Editing an antibody Fv against a DUF4974 domain-containing protein

The target was a DUF4974 domain-containing protein from Lentisphaerota, and the sequence used may represent just one of its domains. The binding site brought together the N-terminal segment, including a short strand, and a later helix with its flanking loops. No binder described here was made or assayed, so all structures and outcomes are computed predictions.

Target sequence: MNENPWYEMKNGRAPRMWLALPEGNLLVSWETIRKVRATPDFLNLVFECEYGVVTLCSSEPLQALYELMQMEMVRKIDGSRMTIKIAEP

Starting Fv: VH: EVQLVQSGAEVKEPGSSVKVSCKASGGPDDFQLRSWVRQAPGQGLEWMGVIIAIHQTANYAQKFQGRVTITADESTTTVYMELSSLRSDDTALYYCARVVIKVSKSDRLLIWLDPWGQGTLVTVSS VL: AIRMTQSPSSLSASVGDRVTITCRASQSIYDRLNWYQQKPGKAPKVLIYGASRLQSGVPSRFSGSGSGTDFTLTISRLQPEDFATYYCQQSTISSSSFGGGTKVEIK

Predicted starting complex, target first:
Amino acid sequence: MNENPWYEMKNGRAPRMWLALPEGNLLVSWETIRKVRATPDFLNLVFECEYGVVTLCSSEPLQALYELMQMEMVRKIDGSRMTIKIAEP
Amino acid sequence: EVQLVQSGAEVKEPGSSVKVSCKASGGPDDFQLRSWVRQAPGQGLEWMGVIIAIHQTANYAQKFQGRVTITADESTTTVYMELSSLRSDDTALYYCARVVIKVSKSDRLLIWLDPWGQGTLVTVSS
Amino acid sequence: AIRMTQSPSSLSASVGDRVTITCRASQSIYDRLNWYQQKPGKAPKVLIYGASRLQSGVPSRFSGSGSGTDFTLTISRLQPEDFATYYCQQSTISSSSFGGGTKVEIK
Repeated sequence: MNENPWYEMKNGRAPRMWLALPEGNLLVSWETIRKVRATPDFLNLVFECEYGVVTLCSSEPLQALYELMQMEMVRKIDGSRMTIKIAEP
Repeated sequence: EVQLVQSGAEVKEPGSSVKVSCKASGGPDDFQLRSWVRQAPGQGLEWMGVIIAIHQTANYAQKFQGRVTITADESTTTVYMELSSLRSDDTALYYCARVVIKVSKSDRLLIWLDPWGQGTLVTVSS
Repeated sequence: AIRMTQSPSSLSASVGDRVTITCRASQSIYDRLNWYQQKPGKAPKVLIYGASRLQSGVPSRFSGSGSGTDFTLTISRLQPEDFATYYCQQSTISSSSFGGGTKVEIK
């Protein structure tokens, strides 16, 4: 159970990570994710995937999200509640 | 409900190794994280390590680094703990446990162990 | 490694007593503290997680409090089934440690 409304976790591997954007929905395959990086304050997370370079921005530190991504335990990230930027390749 | 069933008791010689198994059964299985904890007779709980099954990577308590190996077999939902170079003070009840994770309002991971296996007694004879 | 100091190591109490057990971390662990109950011959059972959150099925006479380095488990009205050993635990994904335990015995 996740008390944070900006993303959803599973207590197990999520098959894919759902990016819920204002302009549409993307399912990200874990095997396409490269080099998840975070700023020292964890307010920005950046990773590469099949859709390009994704930047997650929040006013709250995203350290838990970062750790869950490494374990493939993130089901959904809600773009209506956090900023998701995608720079297409 | 997930249940964890461990292999039976073992009696080992000093200097040898022991490998204890822990199989999950019942319920939807989130076979992702498993932890090992031991308890010497009359003593407290001692955390040994954890495995992240998707990556087949384990982290160990410093005390056991170099002597313990934790592995996972996803096809059988079974984890193993192997402890080498056994000595008499390794006599203990060895537990496996499922690692449960929750994200708090302040975006911290709350992590605990539930359920636990029944425990495996390992006796190292002198 | 974060050291957990639990006190007292044992205590004697009567049915109906209010019991308080404390746990101190060597550095701040925020609210990442769990409490377990263990009865002889049984595996430990989680009572409290995240310092103050009661596990489903655990009686409401159990409560936890604290944050940072100092934590308390309270049993408001001790029952016969509560005579057991209690452990605190701090945990991250990759590392964990337990307190030394507190044995609660019948007076």

Binder residues are prefixed HC (heavy chain) or LC (light chain) and numbered sequentially along each chain, not by an antibody scheme. Residues without a prefix belong to the target. In the starting model, CDR-H3 ran along the target's N-terminal segment and reached the helix at A64, E67 and L68. CDR-H1, CDR-H2 and CDR-L3 gathered around M71, while LC R53 formed a salt bridge with E3. Each variant was built on, and compared with, the best design so far.

1. HC K105I seemed to leave predicted affinity intact. Like the lysine, the CDR-H3 isoleucine packed against E3 and hydrogen-bonded to it through the binder's backbone. The positive charge therefore appeared dispensable, and the starting design was retained.

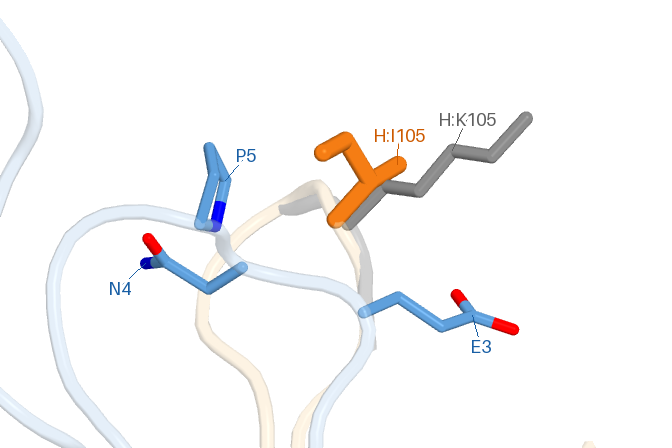
HC K105I beside target E3, N4 and P5, with the old side chain gray, the new one orange and the target's residues blue. In every panel, a dashed line is a polar contact in that particular model; the description keeps to bonds found in a majority of the models.

2. Predicted binding strength for the HC D30P and HC L109I variant was lower than for the starting design. In CDR-H1, proline gave up the aspartate's contact with N11. In CDR-H3, isoleucine kept A64 and E67 but no longer reached L68, perhaps because it branches closer to the backbone than leucine. HC Q32 also lost its hydrogen bond to the M71 backbone. Either edit could have been responsible, and neither was kept.

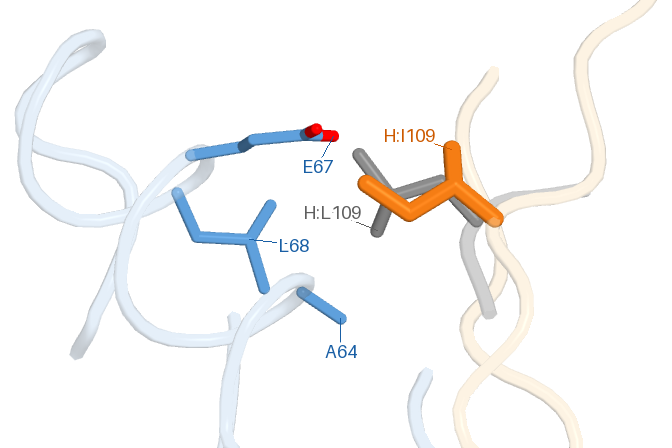
HC L109I with target A64, E67 and L68.

3. With HC D107N and HC L109Y, the binder was predicted to hold the target far less firmly. The aspartate had hydrogen-bonded to N4, Y7 and the A64 backbone, and the leucine had rested on the helix. The variant could not be placed reliably on the target, so the effects of removing a charge and adding bulk remained unresolved. It was discarded.

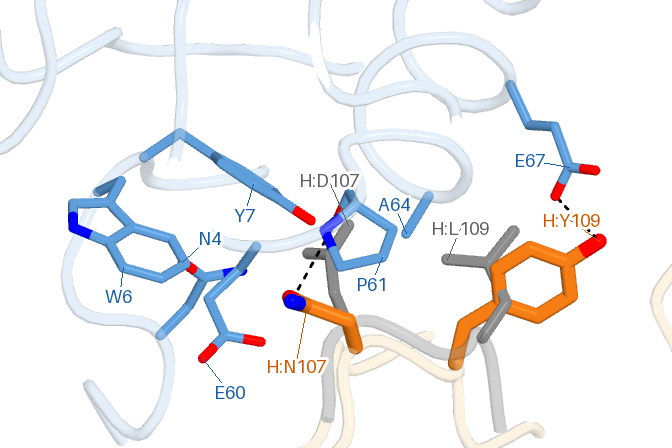
HC D107N and HC L109Y near target N4, Y7, A64 and E67.

4. Modelling HC I54Y with HC L109Y suggested poorer binding to the target. The CDR-H2 tyrosine still packed on R13 and added a hydrogen bond to the M71 backbone, but HC Q32 lost its own bond to that backbone and HC L33 lost contact with M71. HC Y109 exchanged the leucine's packing along the helix for a hydrogen bond to E67. The new polar contacts apparently did not repay what was displaced, and the starting design stood.

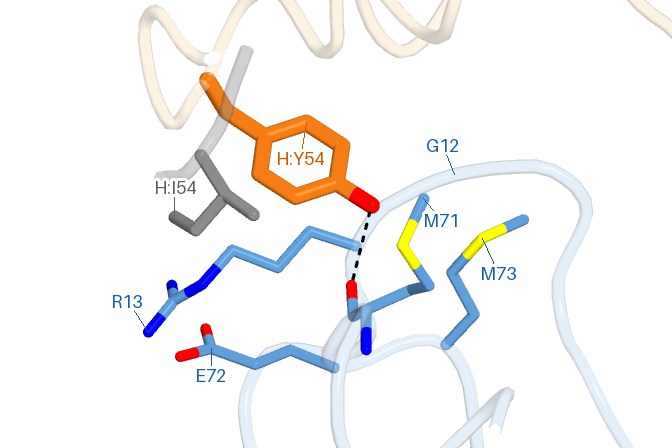
HC I54Y with target R13, M71, E72 and M73.

5. HC D30Y seemed to leave predicted affinity much as it was. Where the aspartate had packed on N11, the tyrosine only grazed N11 and G12. Some contacts from HC Q32 and HC D107 also lapsed, without an evident cost. The position appeared to tolerate a ring without profiting from it, and the edit was not adopted.

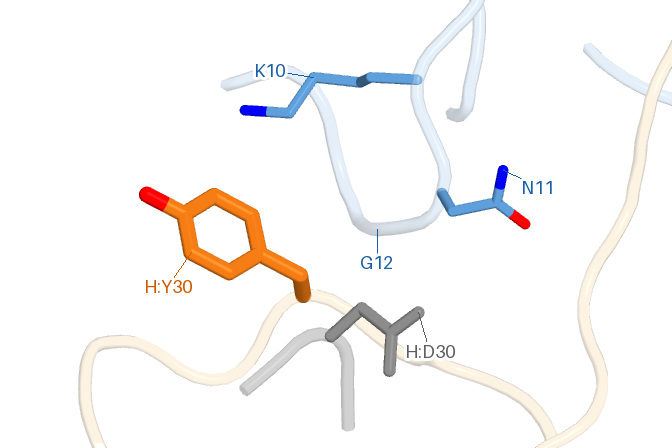
HC D30Y near target K10, N11 and G12.

6. Predicted binding strength for the HC I101W and HC S104R variant was far lower than for the starting design. The CDR-H3 isoleucine had packed on M9 and M73, while the serine had only brushed E3 and N4. Both replacements were much larger and may have crowded the loop, but no dependable model of the complex emerged to show this. Both were dropped.

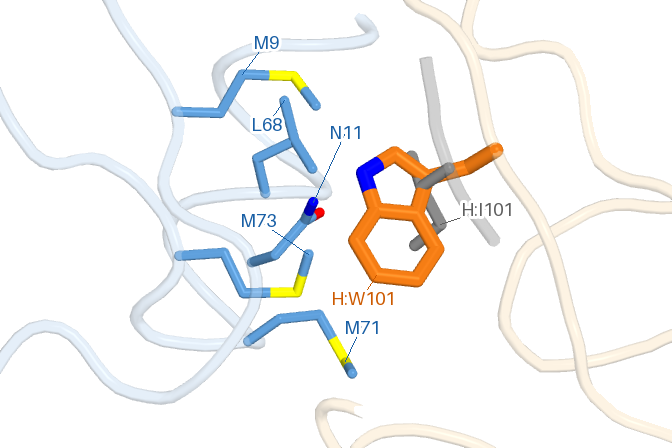
HC I101W among target M9, N11, M71 and M73.

7. With HC Q32M and HC L109Y, the binder was expected to hold the target much less firmly. Methionine lacks the amide with which glutamine could bond to the M71 backbone, and tyrosine again displaced the leucine on the helix. The binding arrangement was too uncertain to interpret, so blame could not be divided between them. The starting design remained in place.

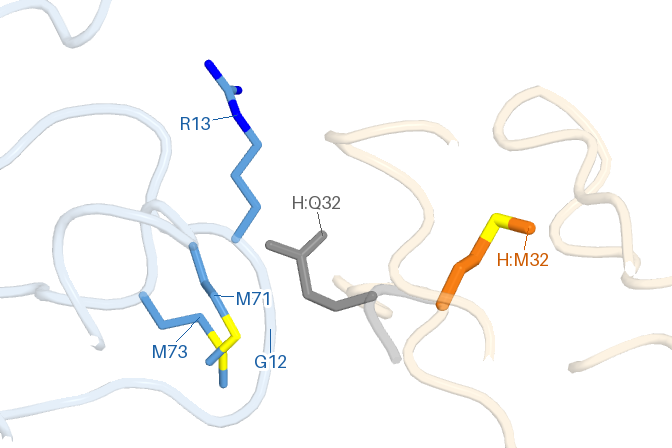
HC Q32M with target G12, R13, M71 and M73.

8. Modelling HC K102F suggested better binding to the target. The CDR-H3 phenylalanine kept the lysine's packing on M1 and E3 but gave up its salt bridge with E3. Nearby, HC V103 gained A64 and lost Y7, and HC I101 lost its backbone hydrogen bond to N11. These contacts do not readily explain the gain, although an exposed salt bridge often contributes little because both charges must shed water. This variant became the best design so far.

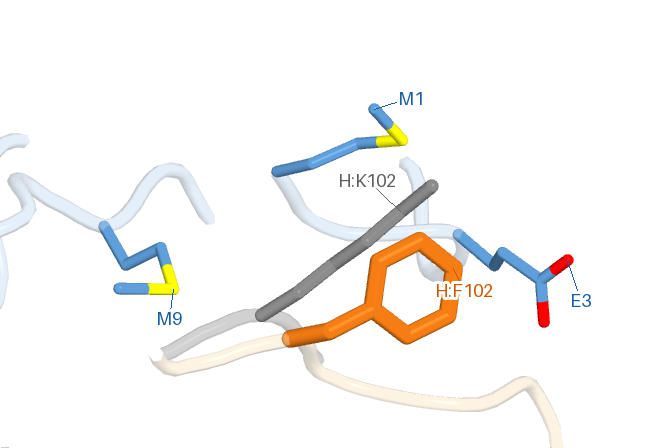
HC K102F with target M1, E3 and M9.

9. HC I101L together with HC D107S seemed to diminish predicted affinity. Leucine traded M9 for M71, kept M73 and restored the backbone bond to N11. In the best design so far, HC D107 had bonded to N4, Y7 and the backbone of Q63, A64 and L65, where the helix begins. The shorter serine bonded only to N4 and the P61 backbone. A carboxylate suits the free backbone NH groups at the start of a helix, so its removal was a plausible, though not isolated, cause. Neither edit was carried forward.

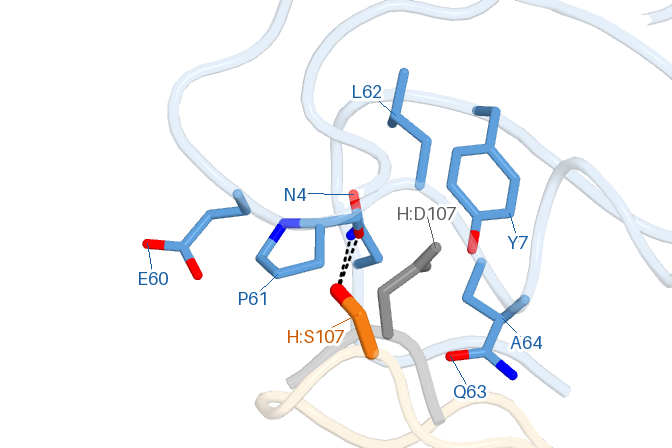
HC D107S with target N4, Y7, P61, Q63 and A64.

10. Predicted binding strength for the HC Q32H and HC F102G variant was higher than for the best design so far. Histidine preserved the glutamine's bond to the M71 backbone and its packing on G12 and M73, and added R13. Glycine surrendered nearly all contact at HC 102, yet HC I101 regained its bond to N11 and picked up M71, and LC Y49 met M1. The phenylalanine ring was thus not essential, and the earlier gain may have come from removing the lysine. The two edits could not be credited separately and were carried forward together.

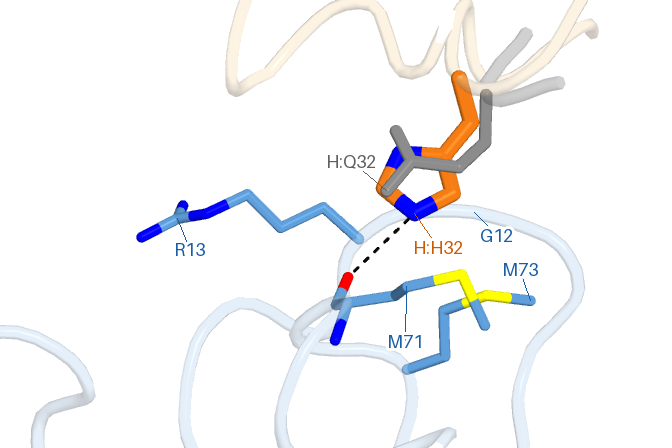
HC Q32H with target G12, R13, M71 and M73.

11. With HC V100L and HC W112Y, both in CDR-H3, the binder was predicted to hold the target more firmly. The longer leucine packed against N11, which valine had scarcely reached. Neither residue at HC 112 made lasting contact with the target, and LC Y49 lost M1. The added reach was the visible explanation, although HC Y112 may have acted indirectly on the loop. Both edits were kept.

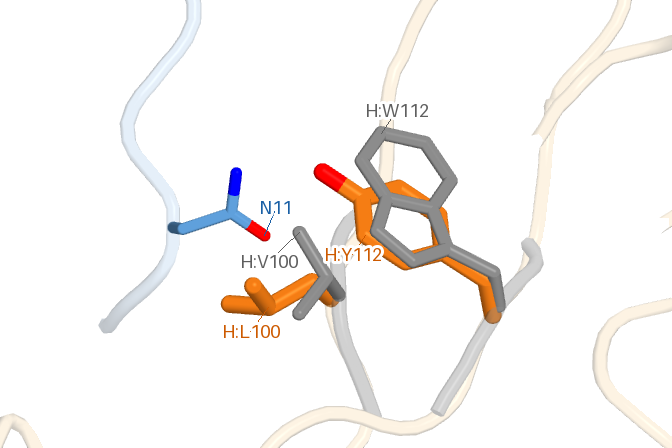
HC V100L and HC W112Y, shown with target N11.

12. Modelling HC I52T with HC S104V suggested much poorer binding to the target. In CDR-H2, the smaller, polar threonine lost the isoleucine's packing on M71. Valine packed on E3 but lacked the backbone hydrogen bond to N4 that HC S104 had by then acquired, and HC D107 lost its bonds to N4 and Y7. Separate parts of the interface seemed to have weakened at once, and the variant was set aside.

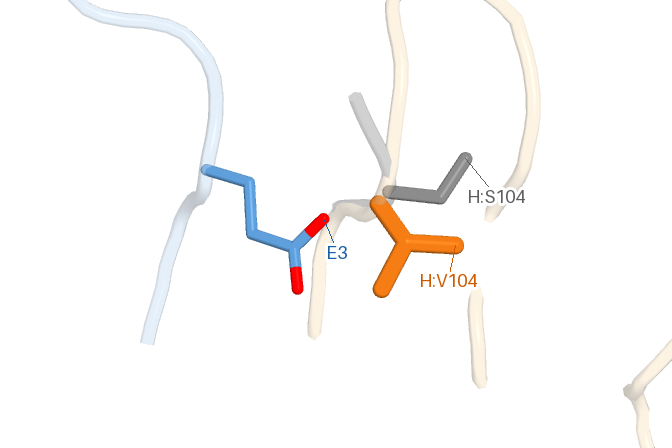
HC S104V beside target E3.

13. HC S104D together with LC I93V seemed to enhance predicted affinity. Aspartate kept the serine's backbone bond to N4, and the CDR-L3 valine packed on M71 as isoleucine had. The unchanged contacts offered no explanation. Aspartate is common in turns and might have steadied CDR-H3, but its effect was not separated from that of the valine. This variant became the best design so far.

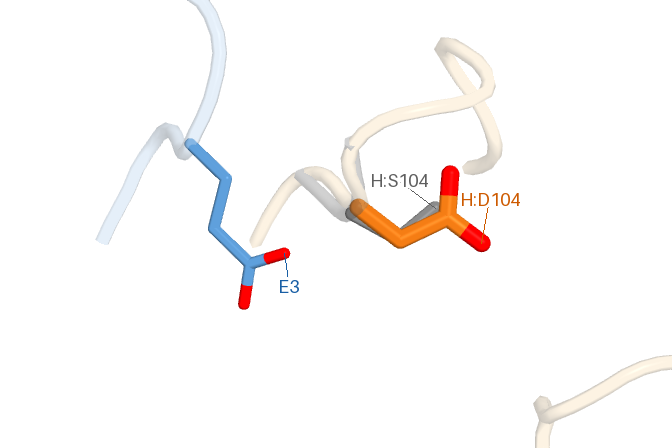
HC S104D beside target E3.

14. Predicted binding strength for the HC I101F and HC D107Y variant was far lower than for the best design so far. Phenylalanine reproduced the isoleucine's contacts with M9, N11, M71 and M73. Tyrosine, however, lay against P5, W6 and E60 and made none of the aspartate's hydrogen bonds. HC V103 also lost its backbone pairing with M1, and HC I52 lost M71. The contacts pointed mainly to HC 107, where a ring probably could not fit the polar site. The variant was rejected.

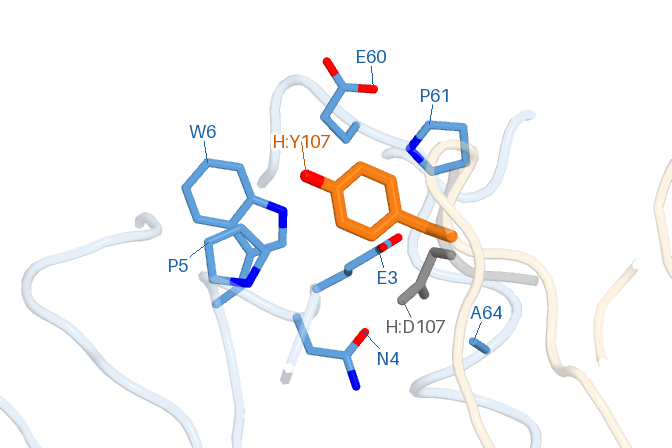
HC D107Y with target N4, P5, W6, E60 and A64.

15. With HC H32S and HC L33T, the binder was predicted to hold the target less firmly. Serine lost the histidine's bond to the M71 backbone and only skimmed G12 and M73. Threonine lost the leucine's packing on M71, as did the unedited LC V93. Both new CDR-H1 side chains were probably too short to cover this patch, and neither was retained.

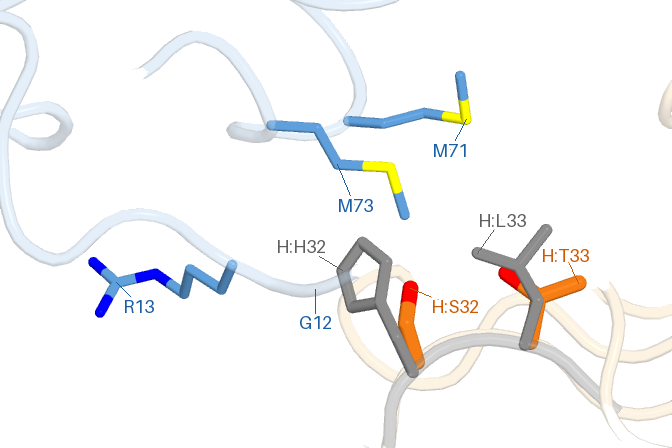
HC H32S and HC L33T with target G12, R13, M71 and M73.

16. Modelling HC L100I with HC L109F suggested much poorer binding to the target. Isoleucine still packed on N11, and phenylalanine kept the leucine's helix contacts while adding M71. However, HC L33 lost M71, HC V103 lost N2 and HC D107 lost its bond to N4. The ring may have touched more of the target at the expense of its neighbours' fit, although a cost from the isoleucine could not be excluded. The best design so far was unchanged.

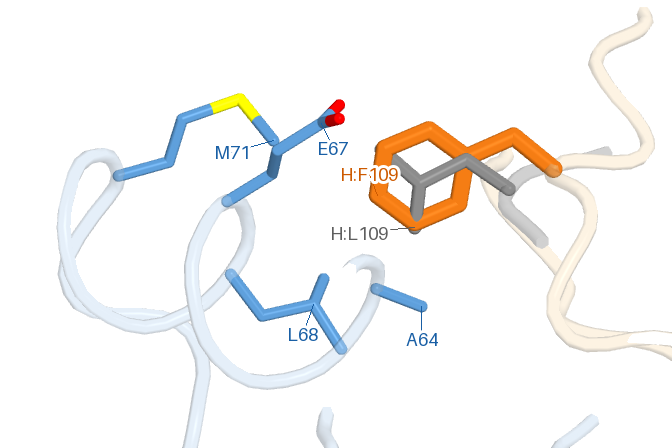
HC L109F with target A64, E67, L68 and M71.

17. HC D104S together with HC D107N seemed to diminish predicted affinity. The restored serine lacked the backbone bond to N4. Asparagine still bonded to N4 and Y7, but its backbone partner was P61 instead of Q63, A64 and L65. Since asparagine nearly matches aspartate in shape, this suggested that the start of the helix preferred the charged group, though the reversion at HC 104 may also have contributed. Neither edit was kept.

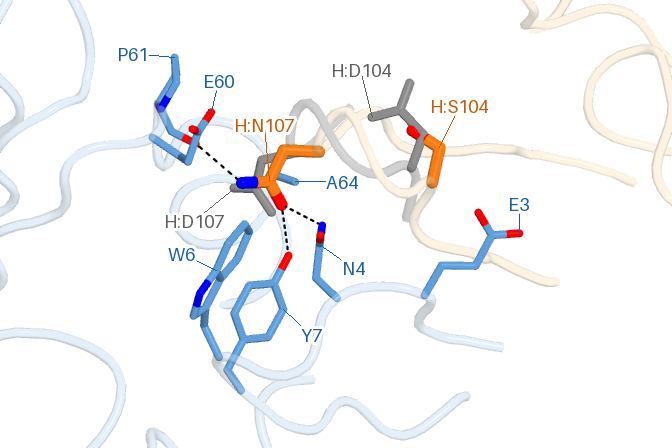
HC D107N and HC D104S with target N4, Y7, P61 and A64.

18. Predicted binding strength for the HC H32T and HC I101T variant was far lower than for the best design so far. HC T32 bonded to the backbone of R13 instead of M71 and kept only M73 among its packing partners. HC T101 added a hydrogen bond to N11 but lost M9 and M71. Small polar side chains appeared to be poor substitutes for coverage of the methionines, and the variant was discarded.

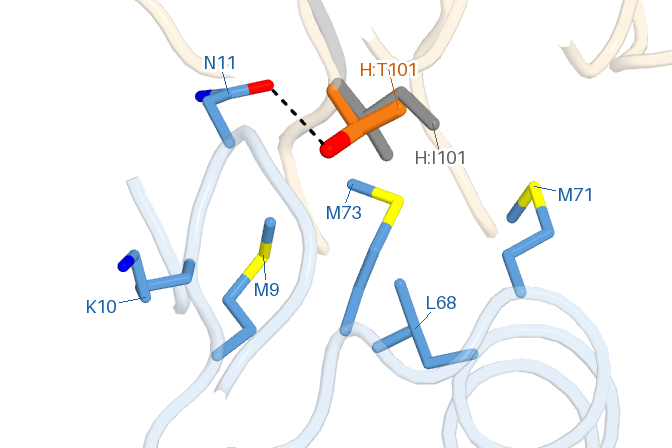
HC I101T with target M9, N11, M71 and M73.

The best design overall was variant 13, which was predicted to bind far better than the starting Fv and had a confidently modelled interface. It differed from the start by HC Q32H, HC V100L, HC K102G, HC S104D, HC W112Y and LC I93V.

Final Fv: VH: EVQLVQSGAEVKEPGSSVKVSCKASGGPDDFHLRSWVRQAPGQGLEWMGVIIAIHQTANYAQKFQGRVTITADESTTTVYMELSSLRSDDTALYYCARVLIGVDKSDRLLIYLDPWGQGTLVTVSS VL: AIRMTQSPSSLSASVGDRVTITCRASQSIYDRLNWYQQKPGKAPKVLIYGASRLQSGVPSRFSGSGSGTDFTLTISRLQPEDFATYYCQQSTVSSSSFGGGTKVEIK

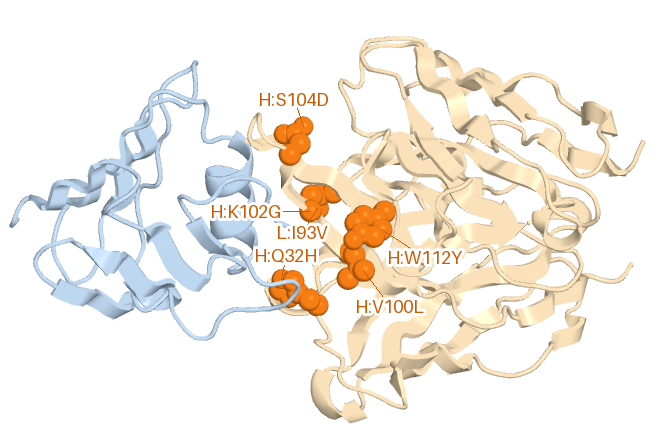
The final complex, with the target pale blue, the binder pale orange and the side chains that differ from the start as orange spheres.

Taken together, the predictions favored a binder that engaged three features of this target, although most edits were paired and individual preferences remain inferences. The first was the patch formed by M9, M71 and M73. It was best covered by medium-sized aliphatic side chains at HC I101, HC L33, HC I52 and LC V93, with HC H32 both packing and bonding to the M71 backbone. The second was the helix, where the models favored aspartate at HC 107 to bond to its first backbone groups and to N4 and Y7, and leucine at HC 109 to lie on A64, E67 and L68. The third was the N-terminal segment, held largely through backbone hydrogen bonds from HC I101, HC V103, HC D104 and HC K105, with HC L100 reaching N11 and LC R53 pairing with E3.

The predictions gave no reason to add further positive charge opposite E3, since phenylalanine or glycine served better than lysine in the designs tried at HC 102, and isoleucine matched it at HC 105. They weighed against replacing HC D107, placing aromatic rings at HC 101 or HC 109, putting valine or arginine at HC 104, and shrinking the side chains around the methionines to serine or threonine.